The starting design is an 88-residue helical minibinder that lays three helices against its target, 4-carboxymuconolactone decarboxylase from Actibacterium.

Target: MSNDKTTDWNNGLEVVDSVYGAGASGMMKGLEGSPFVHDTVAQLFGEVWKDPTISMRDKRLMVIGVTAGLGRMDLIETQIAGALANDELSEAELAEIPRFLMYYVGAGNASAVFQGIQTAKAKRRG

Starting design: SNYALIFLQFIGNDYQYLYEVLQEIFEVIKEQDDEKLNEYKEYPLEFFRELRQYIEDQQSDDPYTQAILELLDEMIAYVEERAAAYNQ

Helix 1 reaches the target's Met27, Phe36 and Leu75, helix 2 follows target residues 31 to 37, and helix 3 meets the target's Lys29 and Arg72. Every structure and binding effect here is a computational prediction, with nothing measured. Each mutant is compared with the reference, the best design so far.

## Positions 17, 29 and 32

The binder's Tyr17 rests on target Phe36, Ile29 touches target Leu31, and Gln32 hydrogen-bonds to the backbone of target Gly30. Would swapping Tyr17 to His, Ile29 to Arg and Gln32 to Arg hurt binding? Yes, it's predicted to hurt. No reliable pose emerges; more polar side chains may suit Phe36 and Leu31 poorly.

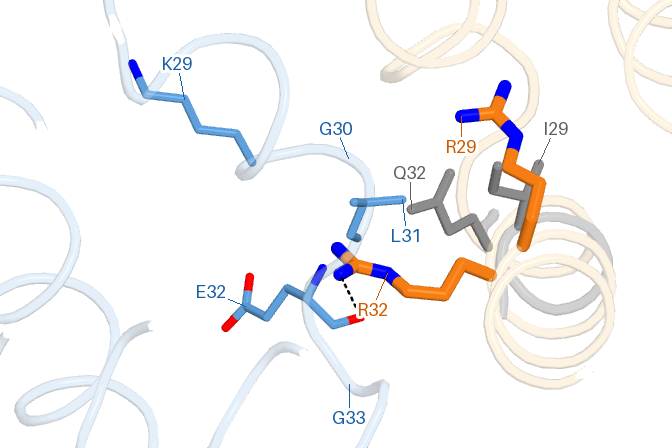
Gln32 to Arg and Ile29 to Arg near target Gly30 and Leu31, with old side chains gray, new ones orange and target residues blue. Each close-up shows one of several predicted models, with close polar atoms joined by dashes; some don't hold up in repeat predictions, and the text doesn't count them.

## Positions 24 and 43

Binder Glu24 hydrogen-bonds to target Ser34 and touches Pro35, while Tyr43 lies against target Gly26. If we introduce Glu24 to Lys and Tyr43 to Phe, does binding go down? Yes, the predicted drop is large. The mutant cannot be placed confidently. Lysine cannot accept hydrogen bonds as glutamate does, a plausible cause, though Tyr43's lost hydroxyl could contribute.

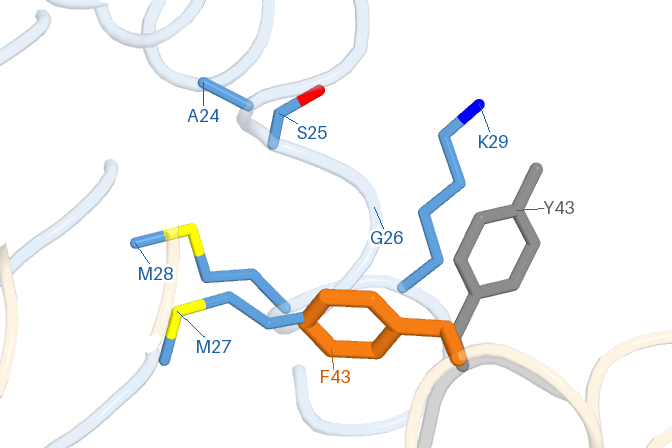
Tyr43 to Phe, overlaid on the reference pose, near target Gly26 and Lys29.

## Positions 24 and 28

Beside Glu24, binder Val28 sits against target Leu31, Gly33 and Ser34. Is the interaction likely to be reinforced by Glu24 to Ser and Val28 to Gln? No, it is likely undermined, and badly. The pose is uncertain. Serine may fall short of Ser34, and glutamine may fit the valine's spot poorly.

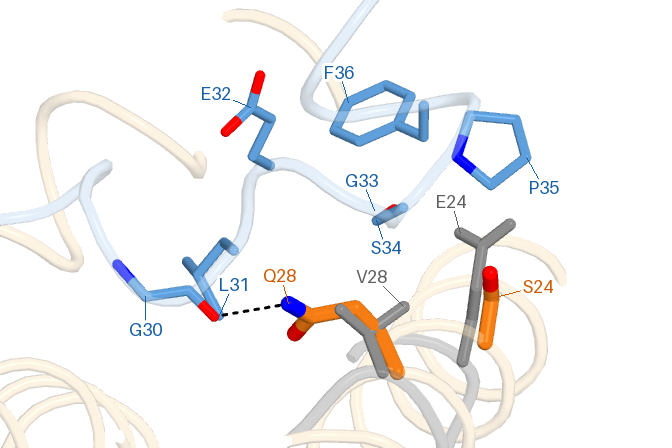
Val28 to Gln and Glu24 to Ser beside target Leu31, Gly33 and Ser34.

## Position 6

Binder Ile6 nestles among target Tyr20, Ala24 and Met27. Does Ile6 to Tyr gain or lose affinity? It is likely to lose affinity. No dependable pose is found, perhaps because the larger, polar-tipped ring crowds this hydrophobic site.

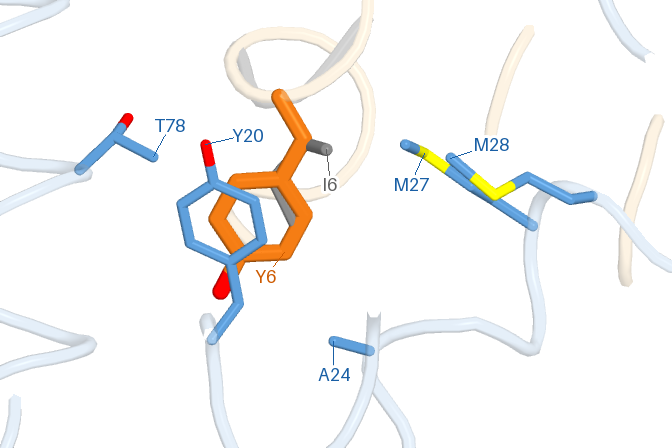
Ile6 to Tyr among target Tyr20, Ala24 and Met27.

## Position 41

Binder Lys41, in helix 3, has no lasting contact with the target. How would you rate Lys41 to His: helpful, harmful or neutral? Neutral, by prediction. Histidine makes no lasting contact either, which probably explains the indifference. The starting design remains the reference.

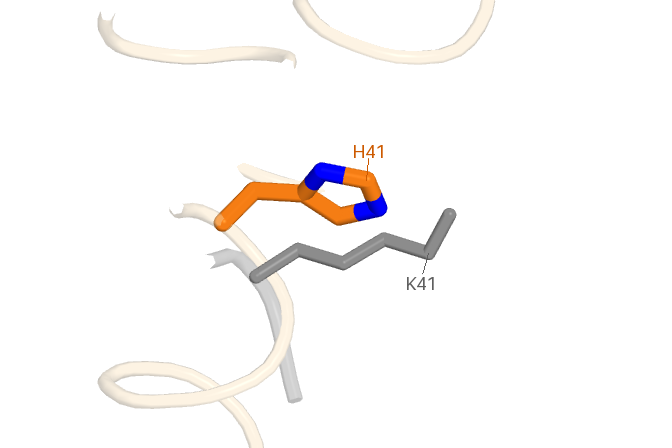
Lys41 to His, with no target residue close enough to draw.

## Leucines at 24 and 28

Binder Glu24 and Val28 both meet target Ser34. Would Glu24 to Leu with Val28 to Leu hurt how the binder sticks? Yes, it's predicted to hurt greatly. The placement is unreliable. Leucine offers Ser34 no side-chain hydrogen bond, and extra bulk at 28 may crowd the target's loop.

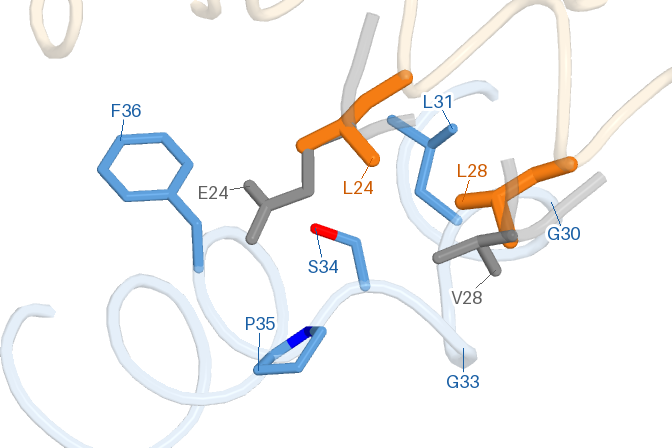
Val28 to Leu and Glu24 to Leu near target Gly33, Ser34 and Pro35.

## Position 32

Binder Gln32, in a loop, hydrogen-bonds to the backbone of target Gly30. So if we introduce Gln32 to Leu, does binding go down? No, predicted binding goes up, and this mutant becomes the reference. Leucine only grazes Gly30, so the contacts do not explain the gain, but the hydrogen bond appears dispensable.

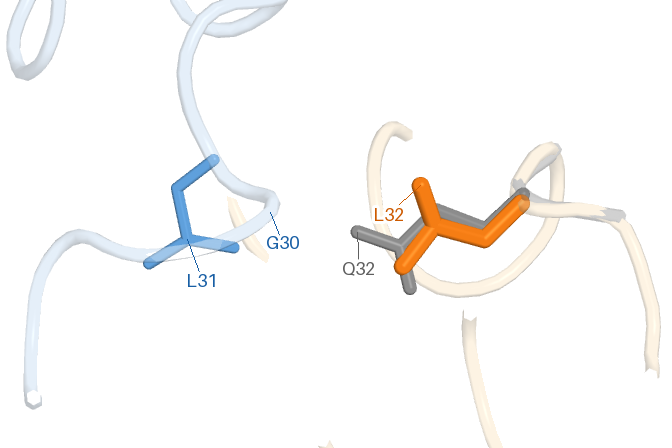
Gln32 to Leu beside target Gly30 and Leu31.

## Positions 9 and 10

Binder Gln9 touches target Leu75 and hydrogen-bonds to its backbone and to target Gln79. Binder Phe10 presses against target Thr40, Leu44 and Phe45. Are Gln9 to His and Phe10 to Leu likely to reinforce the interaction? Yes, it is likely reinforced, and both swaps carry forward.

His9 keeps the Gln79 bond and lies against target Leu75 and Thr78, while Leu10 meets target Phe36, Thr40 and Leu44. Nearby, binder Leu5 picks up target Leu75, and Ile6 shifts from target Met27 to Met28 and Phe45. Helix 1 may seat better, though neither swap can be credited alone.

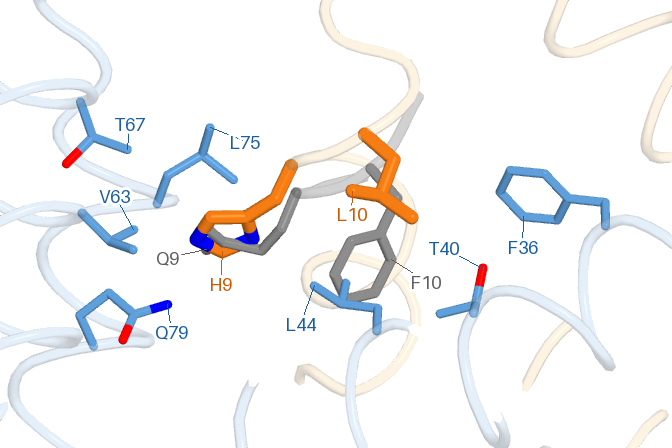
Gln9 to His and Phe10 to Leu with target Phe36, Thr40, Leu44, Leu75 and Gln79.

## Positions 44, 78 and 83

Binder Pro44 in helix 3, and Tyr78 and Ala83 in helix 4, have no persistent target contacts. Do Pro44 to His, Tyr78 to Glu and Ala83 to Val gain or lose affinity? They are likely to gain a great deal, and all three join the reference.

His44 hydrogen-bonds to the backbone of target Lys29, while binder Tyr43 leaves target Met27. Glu78 and Val83 still make no regular contact. Removing a proline may steady helix 3, but the three contributions cannot be separated.

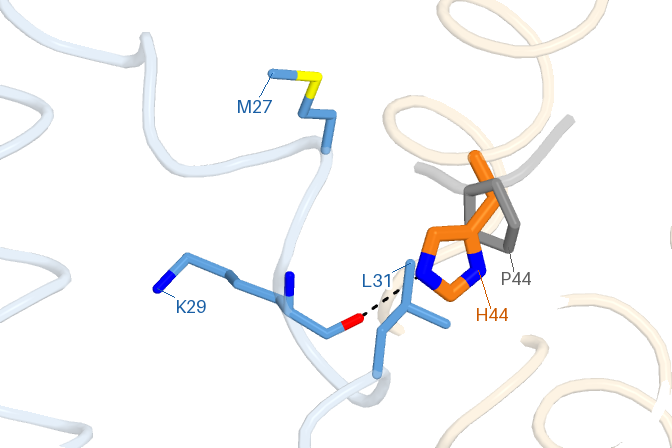
Pro44 to His near target Met27, Lys29 and Leu31.

## Positions 6, 7 and 24

Binder Ile6 now touches target Tyr20 and Met27, Phe7 bridges target Met27 and Phe36, and Glu24 hydrogen-bonds to target Ser34 and Phe36's backbone. Do Ile6 to Leu, Phe7 to Trp and Glu24 to Ile help, hurt or change nothing? They hurt severely in the prediction.

Leu6 trades Tyr20 for target Met28, Trp7 finds no stable contact, and Ile24 merely rests on Ser34. Hydrogen bonds from binder His9 to target Gln79 and binder Asn13 to target Arg72 also vanish, suggesting a widely loosened interface.

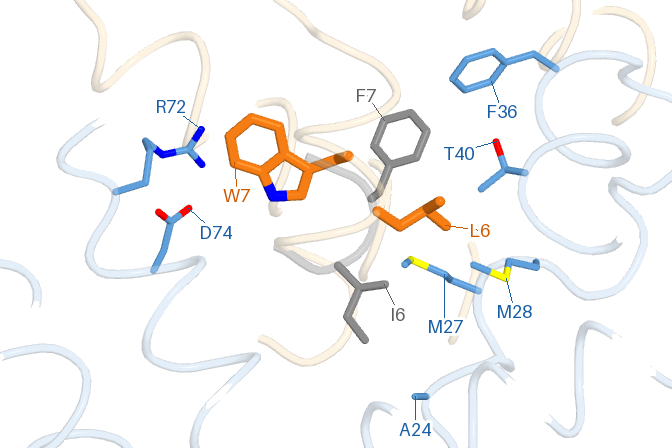
Ile6 to Leu and Phe7 to Trp near target Met27, Met28 and Phe36.

## Positions 2 and 11

Binder Asn2 brushes target Thr78 and Ala81, and Ile11 leans on target Phe36. Would Asn2 to Glu with Ile11 to Phe hurt binding? Yes, it's predicted to hurt a lot.

Glu2 skims Ala81 and Phe11 adds target Thr40, but binder Phe7 loses Phe36, and His9 loses Thr78 and its bond to target Gln79. The bigger ring may displace its neighbours.

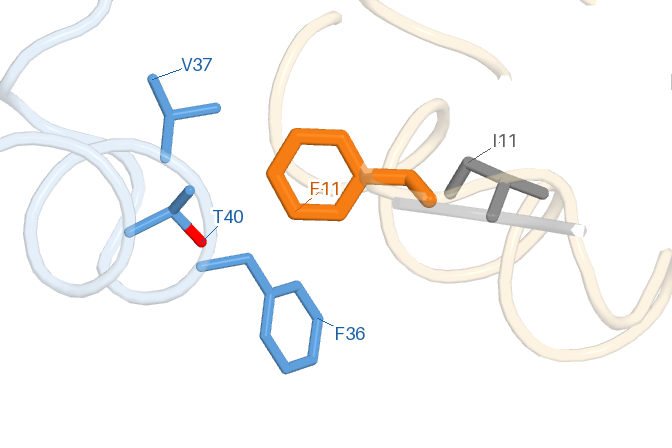
Ile11 to Phe against target Phe36, Val37 and Thr40.

## Positions 7, 9 and 10

Binder Phe7 and Leu10 share target Phe36, while His9 hydrogen-bonds to target Gln79 and Leu75's backbone. If we introduce Phe7 to Tyr, His9 to Val and Leu10 to Pro, does binding go down? Yes, predicted binding drops steeply.

Tyr7 reaches further, to target Met28, Val37 and Thr40, but Val9 loses the hydrogen bonds and Pro10 hardly reaches target Leu44. Proline probably also distorts helix 1.

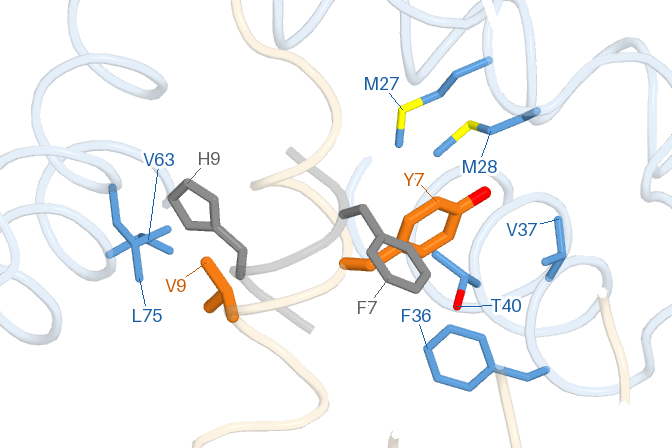
Phe7 to Tyr and His9 to Val with target Met27, Phe36 and Leu75.

## Positions 7, 25 and 54

Binder Phe7 covers target Met27 and Phe36, Ile25 touches target Leu31 and Val37, and Tyr54 hydrogen-bonds to target Arg72 and Asp74. Would Phe7 to Gly, Ile25 to Asn and Tyr54 to Glu reinforce the interaction? No, it is likely much undermined. No convincing pose appears. Hydrophobic cover is stripped away, and glutamate might repel Asp74.

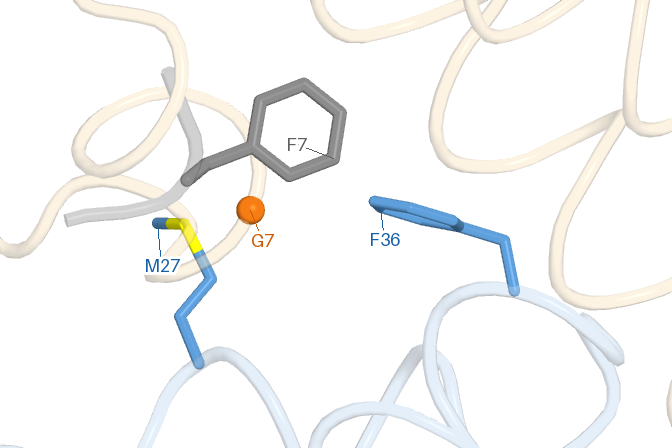
Phe7 to Gly beside target Met27 and Phe36.

## Positions 2 and 3

Binder Asn2 grazes target Thr78 and Ala81. Tyr3 hydrogen-bonds to target Gly23's backbone and touches Ala24, Gly26 and Met27. Do Asn2 to Ser and Tyr3 to His gain or lose affinity? Likely neither; predicted affinity holds, and the reference stays. Ser2 drifts free and His3 keeps only Ala24, so these contacts seem to contribute little.

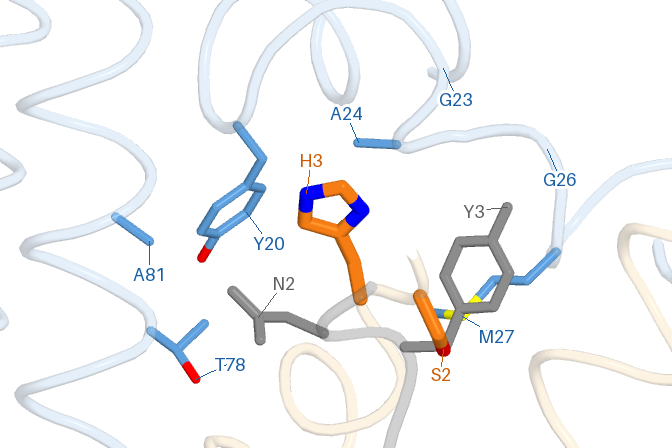
Tyr3 to His and Asn2 to Ser near target Gly23, Ala24 and Thr78.

## Positions 3, 5 and 7

Binder Tyr3 and Phe7 both touch target Met27, and Leu5 rests on target Asp74 and Thr78. How would you rate Tyr3 to Arg, Leu5 to Met and Phe7 to His? They are predicted to hurt heavily.

Arg3 keeps target Ala24 and Met27, Met5 trades Thr78 for target Leu75, and His7 leaves target Phe36 for Met28 and Val37. Binder Tyr54 also loses its Asp74 bond. A polar ring at 7 is one suspect.

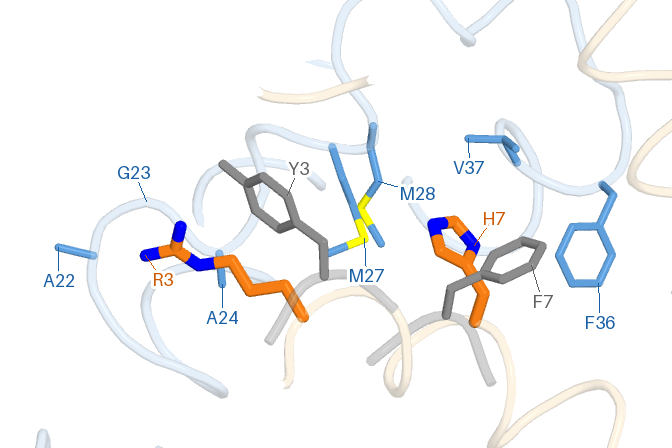
Tyr3 to Arg and Phe7 to His near target Ala24, Met27 and Phe36.

## Position 47

Binder Phe47 sits against target Met27. Would Phe47 to Met hurt binding? No, the prediction shows no real effect, and the swap is not kept. Methionine preserves the contact, suggesting that it needs no aromatic ring.

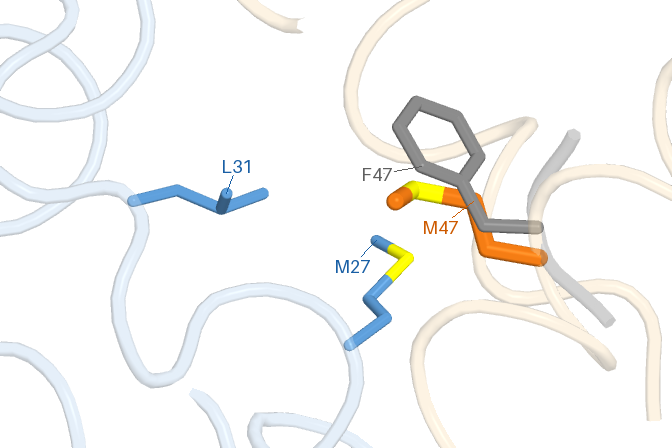
Phe47 to Met near target Met27 and Leu31.

## Positions 5 and 44

Binder Leu5 touches target Asp74 and Thr78, and His44 hydrogen-bonds to target Lys29's backbone. If we introduce Leu5 to Phe and His44 to Phe, does binding go down? No, predicted binding holds steady, leaving the reference unchanged.

Phe5 adds target Leu75, and Phe44 exchanges the hydrogen bond for contact with target Leu31. Either that bond matters little or the new packing compensates.

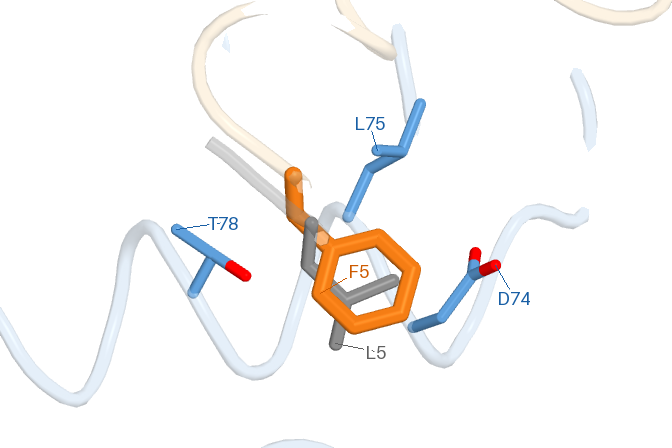
Leu5 to Phe beside target Asp74, Leu75 and Thr78.

## What does this target want?

The best design carries Gln9 to His, Phe10 to Leu, Gln32 to Leu, Pro44 to His, Tyr78 to Glu and Ala83 to Val. It is predicted to bind far better than the start, with a confidently modelled interface.

Final design: SNYALIFLHLIGNDYQYLYEVLQEIFEVIKELDDEKLNEYKEYHLEFFRELRQYIEDQQSDDPYTQAILELLDEMIAEVEERVAAYNQ

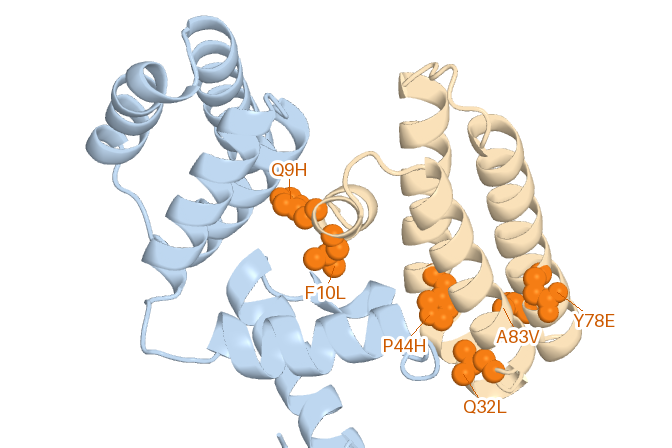
The final complex, with the target pale blue, the binder pale orange and changed side chains as orange spheres.

The predictions favor hydrophobic binder residues Ile6, Phe7, Leu10 and Ile11 across the target's Met27 and Phe36, with Ile25 and Val28 against target Leu31. Around these, they favor hydrogen bonds from binder Glu24 to target Ser34, His9 to target Gln79, and Tyr54 to target Arg72 and Asp74. Leucine suits binder position 32, histidine or phenylalanine appears acceptable at 44, and positions 2, 3, 5, 41 and 47 allow some variation.

They disfavor tyrosine at 6 and, less certainly, phenylalanine at 11 or proline at 10. Every mutant replacing Phe7 or Glu24 fares far worse, though always alongside other swaps, so the predictions favor keeping both.